Researcher: The target is a bacterial type I restriction enzyme R protein N-terminal domain-containing protein: MSNITFARNLVKGKIAETIFAQMLRETKDFTVLEFGYEKIIPELVQQGHDKKNNDIIETLRTAPDFAVINQKTKKVQLVEVKYMRNLNLKYVLEDAVRMSKSWNPSYLFIATLDGFYFDGIDDIINNGGKISMFPAEYANIELQKRYLQILIDFEGKN

The starting nanobody, numbered sequentially along its chain, is: QVQLVQSGGGLVQAGGSLRLSCAASVRNSKITRMGWYRQAPGKQRELVADINSLLIPYYADSGKGRFTISRDNAKNTVYLQMNRLKPEDTAVYYCHAKVMGYSGDEAWGQGTQVTVSS

The two are predicted to dock like this:
């Protein structure tokens, strides 16, 4: 199946989420489960509950996209996926701080045209927004290159 | 915080080859992308090639098929192998790096002249 066709039909955030999920599934070392909170906030707003429920709405806005089960270690990680055209440590730090209010521990995965990045939100906060390269132990470099190429092709850069 | 030091370049006859090198000196910074731009007299600076941290290269049309970019992440060094050089490749070549930072930090090398004679 052509991942380019799939990428051309998605918004940038959805492309990054699709890349993350499919890349990890291809390893066969992870089970990737969608959290499904993105429809709740619009329903609350439609029903007029948004002003009374600002705290829960902000909690839901920061909910991770995925629960990821490592089949070797049996550990479960909550992972938020972001796309950034340019990796900006201020925004990475702001996202991690926002997530830490309600979703600690959790992890941030950032897709960029320069590579994939991944760290726990506590580590990101303690290091001023710095974020490590996505570990080759989770997905080898050749696999990461193939999936990053989807994002590169969507942005029109070869 | 990041300094780029270029080496290589010079005068070569058409059909010849040159290898450009650029080493980054960094403190507590990660380089996300490295590459080469060039500027010929009377023209705007243009991308020649770059390469990301996963070693995926990109080549502009002007050197595609003749130029090869490579990167040693351990040494923070990028190389441009230029084969089958043409007089049209004559330009000042600049190393460029994008650095992980709060404001989209970039660094440029000092430039090196490449001259291809007929």
């Amino acid at each position: 199946m052509s991942n380019i066709t799939f990428a051309r039909n998605l918004v940038k955030g959805k492309i990054a989420e699709t890349i993350f999920a499919q890349m990890l599934r291809e390893t066969k070392d992870f089970t990737v489960l969608e959290f499904g909170y993105e429809k709740i906030i619009p329903e609350l707003v439609q029903q007029g509950h948004d002003k009374k429920n600002n705290d829960i709405i902000e909690t839901l806005r920061t909910a991770p996209d995925f629960a990821v089960i490592n089949q070797k270690t049996k550990k479960v990680q909550l992972v938020e996926v972001k796309y950034m055209r340019n990796l900006n440590l201020k925004y990475v730090l702001e996202d991690a701080v926002r997530m830490s209010k309600s979703w600690n521990p959790s992890y941030l995965f950032i897709a960029t045209l320069d590579g994939f990045y991944f760290d726990g939100i506590d580590d990101i906060i303690n290091n001023g927004g710095k974020i490590s390269m996505f570990p080759a132990e989770y997905a080898n470099i050749e696999l990461q290159k193939r999936y990053l190429q989807i994002l590169i092709d969507f942005e029109g850069k070869n | 915080q990041v300094q780029l030091v270029q080496s290589g370049g010079g005068l070569v006859q058409a059909g010849g080859s040159l290898r450009l090198s650029c080493a980054a000196s960094v403190r507590n910074s990660k380089i996300t992308r490295m590459g080469w731009y060039r500027q010929a007299p009377g023209k705007q600076r243009e991308l020649v090639a770059d390469i990301n941290s996963l070693l995926i290269p990109y080549y502009a049309d002007s050197g595609k098929g003749r130029f090869t970019i490579s990167r040693d992440n351990a040494k923070n060094t990028v190389y441009l192998q230029m084969n089958r050089l043409k007089p049209e490749d004559t330009a000042v070549y600049y190393c460029h790096a994008k650095v992980m930072g709060y404001s989209g930090d970039e660094a440029w090398g000092q430039g090196t002249q490449v001259t291809v004679s007929s």

How does it sit?

Modeller: Every structure and outcome here is a computed prediction, not a measurement. The binder's T32, R33, N52, S53 and K98 surround target D114. In CDR2, L54 and I56 lie against the helix carrying target K145 and L148, while CDR3 meets the target around L87 and L89.

Researcher: The first step is I56W. Binder I56 rests against target K145, L148 and I152. What happens?

Modeller: It comes out far behind in the prediction, with no reliable pose. Tryptophan is probably too bulky for that helix face.

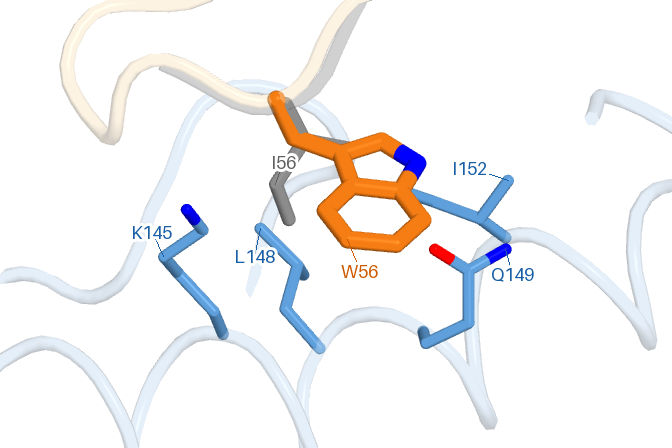
I56W laid onto the earlier pose near target K145, L148 and I152, with the old side chain gray, the new orange and target residues blue. Only one of the repeated predictions is pictured each time, with dashes for its possible hydrogen bonds; the discussion ignores those that don't recur across predictions.

Researcher: What about S53G in CDR2? The serine hydrogen-bonds to target D114's backbone through both its backbone and its side chain.

Modeller: This is a better predicted binder and becomes the working design. Only the backbone bond remains, so glycine may let the loop settle more comfortably against D114.

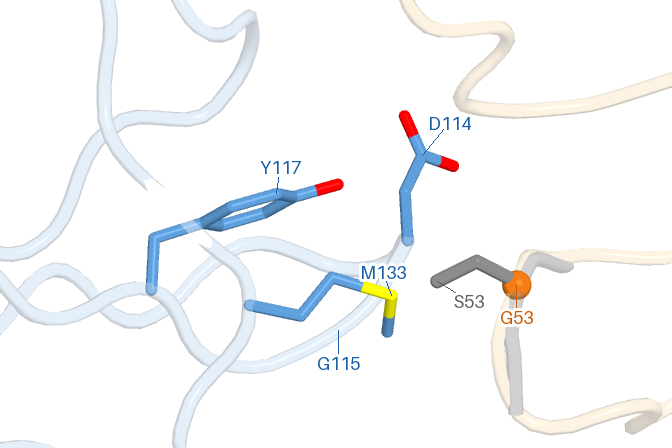
S53G beside target D114, G115 and Y117.

Researcher: And Y102R in CDR3? The tyrosine leans on target L89 and hydrogen-bonds to the G128 backbone.

Modeller: It underperforms badly in silico. Arginine loses both contacts and makes a backbone bond to target N88, apparently a poor exchange for the ring.

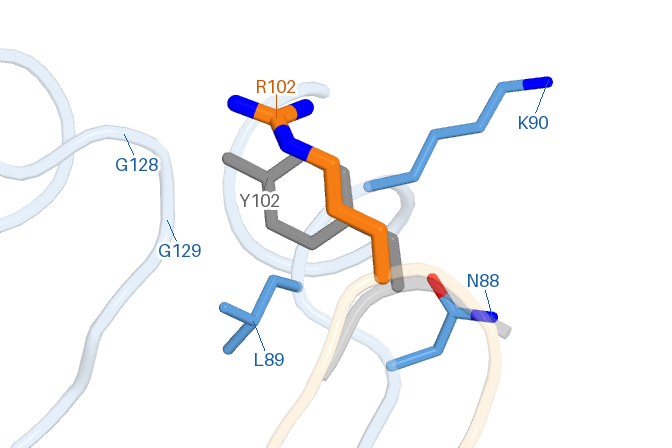
Y102R near target N88, L89 and G128.

Researcher: Take T32Y, L55F and Y102W together. CDR1's T32 contacts and hydrogen-bonds to target D114, CDR2's L55 grazes K145, and Y102 meets L89 and G128.

Modeller: That is a far poorer predicted binder, without a dependable pose. The larger side chains may crowd the interface, but none can be singled out.

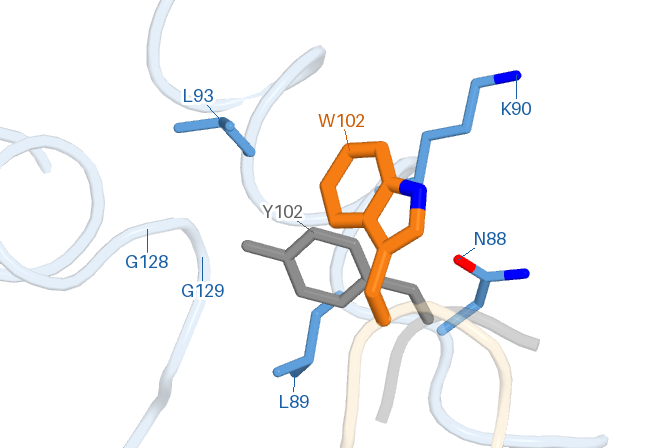
Y102W laid onto the earlier pose near target L89, K90 and G128.

Researcher: How does L54I fare? The leucine nestles among target G115, I141, Q144, K145 and L148.

Modeller: It comes out behind in the prediction. Isoleucine keeps those contacts except I141, suggesting that branching nearer the backbone costs it reach.

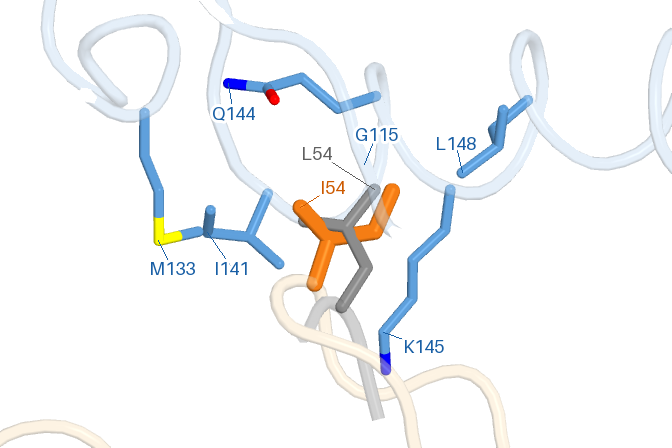
L54I among target G115, I141, Q144, K145 and L148.

Researcher: Suppose that leucine changes through L54V, alongside K98L? CDR3's K98 hydrogen-bonds to target N86 and forms a salt bridge with D114.

Modeller: The pair falls far behind in silico and finds no convincing pose. Valine is shorter and leucine cannot form the salt bridge, so either could be responsible.

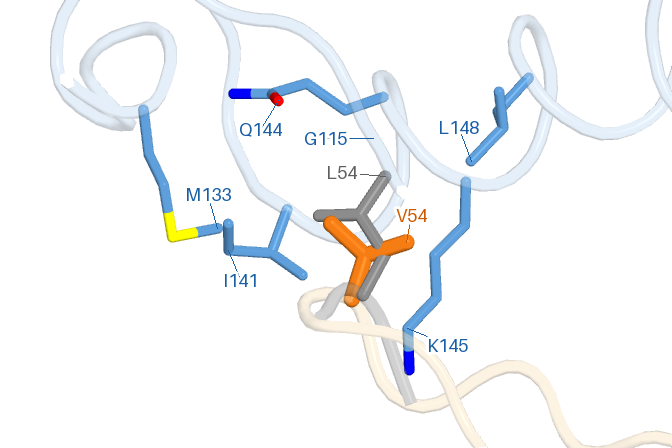
L54V near target I141, Q144 and L148.

Researcher: What does M100D do? This CDR3 methionine sits among target L87, L89, Y117 and I131.

Modeller: It makes a much poorer predicted binder, with its placement uncertain. Burying a charge in that hydrophobic patch is probably costly.

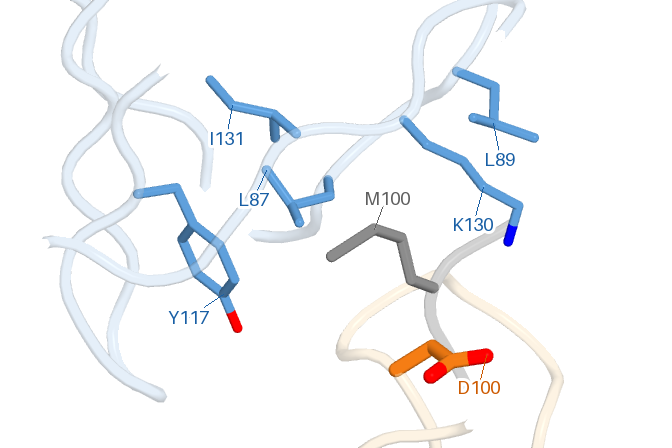
M100D near target L87, L89, Y117 and I131.

Researcher: Consider K98N with Y102R. The lysine engages target N86 and D114, the tyrosine L89 and G128.

Modeller: They underperform by a wide margin in silico. The N86 and G128 bonds survive, but the salt bridge and L89 packing go, plausibly explaining the drop. Elsewhere, binder R33 and L54 gain bonds to target N86 and K145, while binder N28, R33 and G53 lose theirs to K130, L113 and D114.

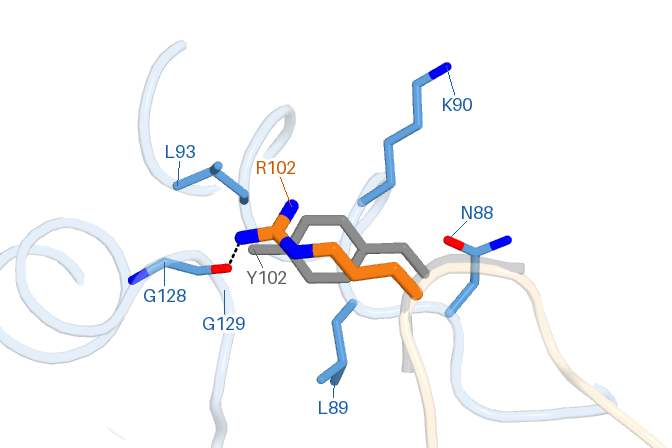
Y102R near target L89, K90 and G128.

Researcher: What about T32L, L54Y and L55F? T32 bonds to target D114, L54 lies between G115 and the helix, and L55 brushes K145.

Modeller: The prediction comes out about level, so the working design stays. L32 lies against target L87, D114 and Y117. Y54 trades I141 for M133 and hydrogen-bonds to Q144 and the F116 backbone, while F55 makes no lasting contact. Binder N28 and G53 lose backbone bonds, so gains and losses may cancel.

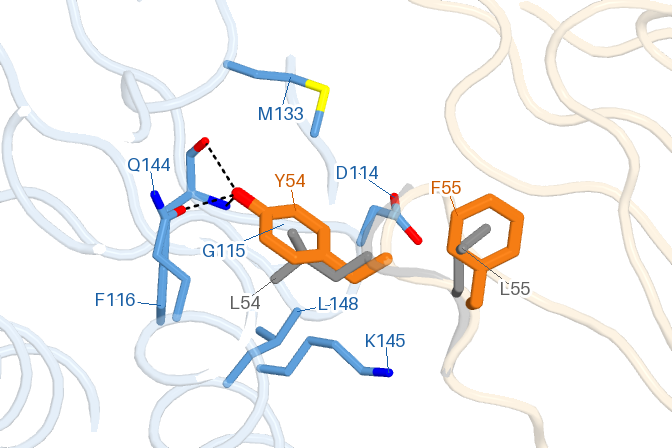
L54Y and L55F near target F116, M133, Q144 and K145.

Researcher: And T32L with Y58N? T32 has its D114 bond, while CDR2's Y58 has no consistent target contact.

Modeller: This outperforms the working design in silico, and both mutations carry forward. Leucine gives up the hydrogen bond but adds packing against target L87 and Y117, while N58 stays clear. That hydrophobic contact is a plausible cause, though the step cannot separate the two.

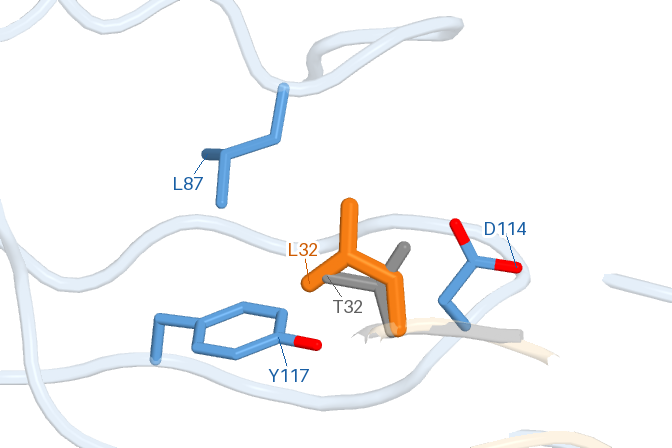
T32L beside target L87, D114 and Y117.

Researcher: How about Y102F? The tyrosine now rests on target L89 and K90, still bonding to G128.

Modeller: It comes out far behind in the prediction. Phenylalanine keeps the packing but loses the G128 bond, which suggests the hydroxyl helps anchor the ring.

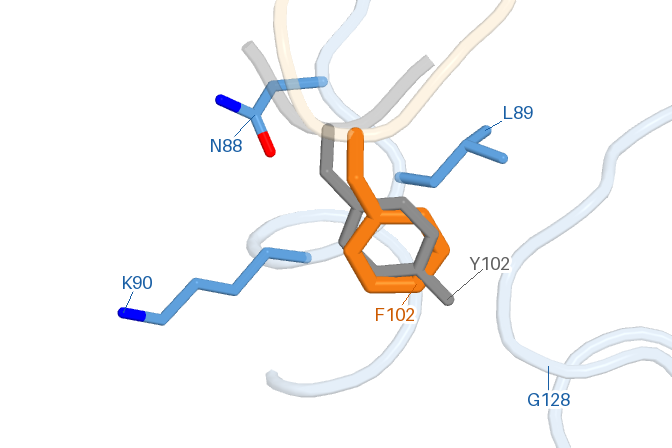
Y102F beside target L89, K90 and G128.

Researcher: Take L32Y, G53S and N58K. L32 meets target L87, D114 and Y117, G53 bonds to D114's backbone, and N58 stays clear.

Modeller: The result is a far poorer predicted binder with no trustworthy pose. Serine was accommodated in the starting design, so crowding by Y32 is a suspect, though not isolated.

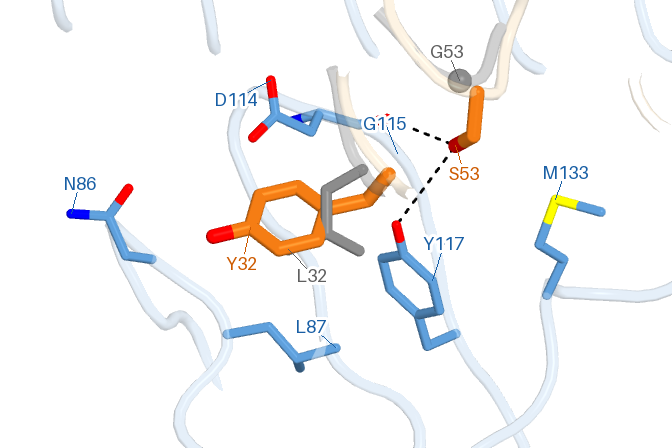
L32Y and G53S near target L87, D114 and Y117.

Researcher: What of L54D with G101E? L54 lies against the target's helix, and CDR3's G101 makes a backbone hydrogen bond with L89.

Modeller: They underperform heavily in silico, and the pose is unresolved. Aspartate replaces hydrophobic packing with charge, and glutamate may distort CDR3. Either could do the damage.

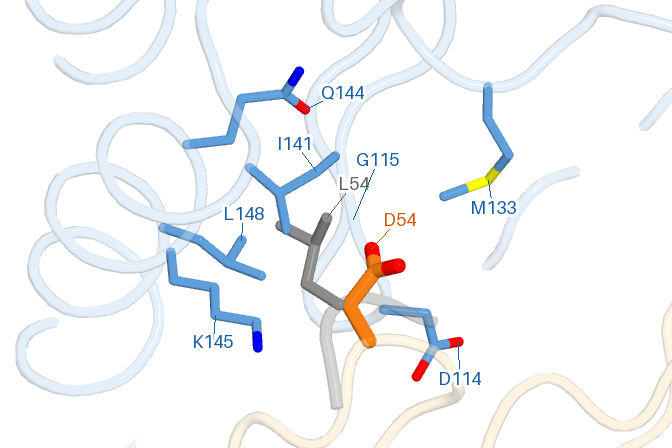
L54D near target I141, K145 and L148.

Researcher: And L32Y, M100E and Y102S? L32 and M100 both touch target L87 and Y117, while Y102 meets L89, K90 and G128.

Modeller: This lands far behind in the prediction, without a credible pose. Added bulk, a buried charge and a missing ring could each disrupt that hydrophobic region.

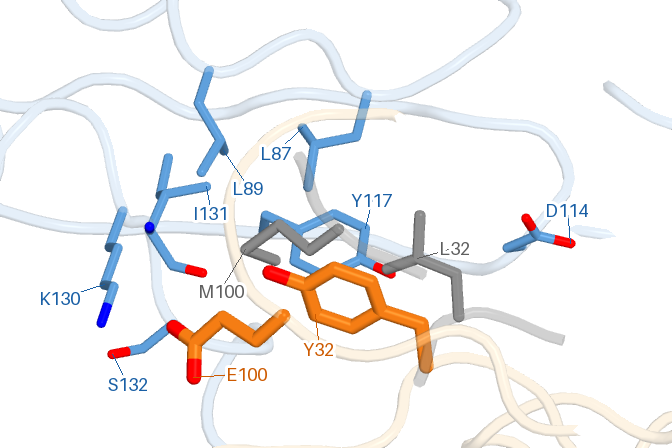
L32Y and M100E near target L87, L89 and Y117.

Researcher: What about K30I, L55D and S103G? CDR1's K30 skims target M133, L55 brushes K145, and CDR3's S103 has no persistent contact.

Modeller: Together they give a better predicted binder, the new working design. I30, D55 and G103 only graze target I131, K145 and N88, respectively. Aspartate might complement the lysine's charge, but such light contacts don't explain the gain or identify its source.

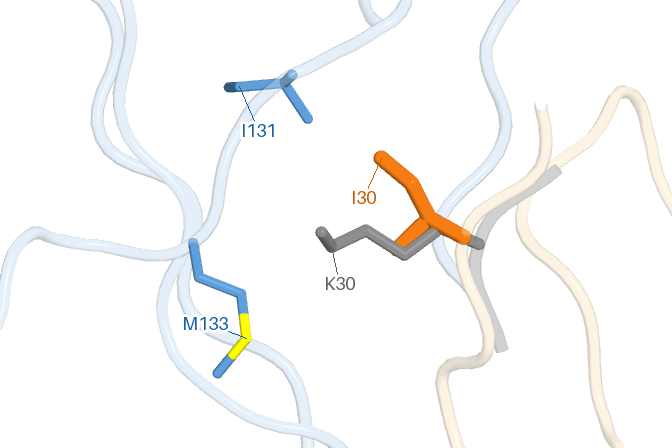
K30I near target I131 and M133.

Researcher: How does Y102S do alone? The tyrosine rests on target L89 and K90, bonds to G128, and makes a backbone bond to N88.

Modeller: It underperforms in silico. Only the N88 bond remains, though binder M100 picks up target K130. Serine is presumably too short to replace tyrosine's contacts.

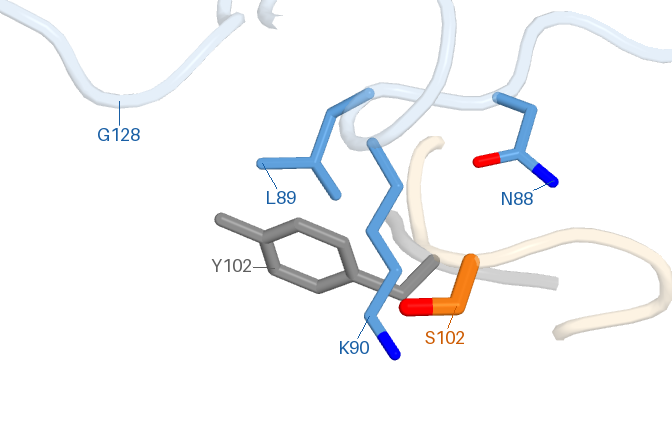
Y102S near target N88, L89 and G128.

Researcher: Consider L32H, G53R and Y102L. L32 meets target L87, D114 and Y117, G53 bonds to D114, and Y102 spans N88 to K90 and reaches G128.

Modeller: That is a much poorer predicted binder, with no settled pose. Histidine adds polarity, arginine adds bulk and leucine lacks the hydroxyl, so the blame cannot be assigned.

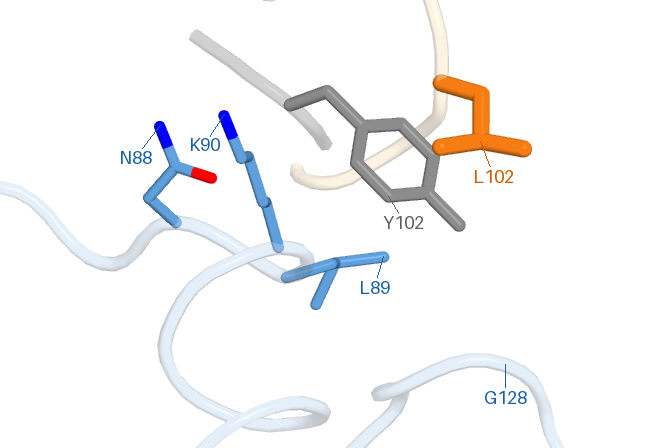
Y102L laid onto the earlier pose near target L89, K90 and G128.

Researcher: And D55N with G101V? D55 grazes target K145, and G101 has its backbone bond to L89.

Modeller: They come out behind in the prediction. N55 still grazes K145, but V101 only brushes L89, and binder Y102 loses its N88 bond. Despite new contacts from binder I30 and M100, valine may be unsettling CDR3, though the lost charge could matter too.

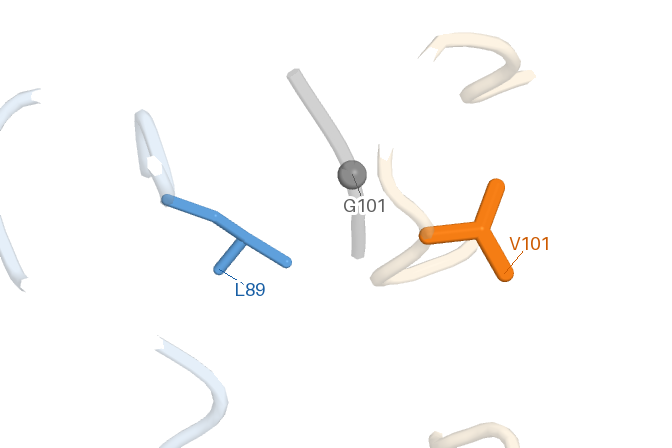
G101V beside target L89.

Researcher: Which design is best overall?

Modeller: The one carrying K30I, T32L, S53G, L55D, Y58N and S103G, a far better predicted binder than the start, with a confidently modelled interface: QVQLVQSGGGLVQAGGSLRLSCAASVRNSIILRMGWYRQAPGKQRELVADINGLDIPNYADSGKGRFTISRDNAKNTVYLQMNRLKPEDTAVYYCHAKVMGYGGDEAWGQGTQVTVSS

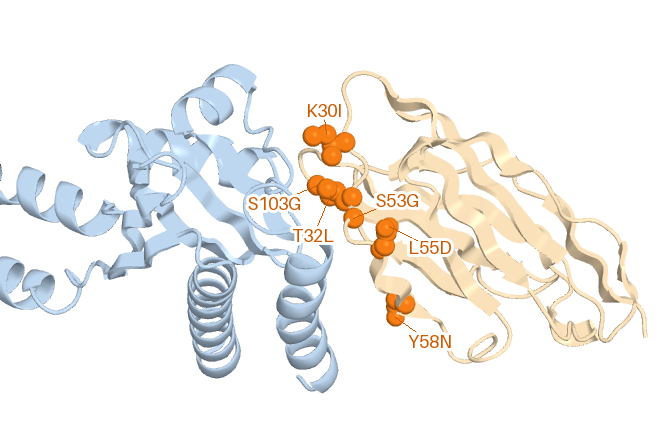
The final complex, target pale blue and binder pale orange, with side chains that differ from the start as orange spheres.

Researcher: What does this target want from a binder?

Modeller: Around target D114, the predictions favor glycine at binder position 53, with R33 and K98 supplying salt bridges and N52 bonding to the L113 backbone. Against the helix they favor hydrophobic side chains shaped like L54 and I56, although tyrosine at 54 is tolerated in one combination. The patch of target L87, L89 and Y117 suits binder M100 and probably L32. In CDR3, they favor G101 for its backbone bond and Y102 for both ring and hydroxyl. They disfavor acid at 100, tryptophan at 56, isoleucine at 54 and every replacement tried at 102. On evidence from combinations only, they also argue against tyrosine at 32, acid at 54 and replacing K98 or G101.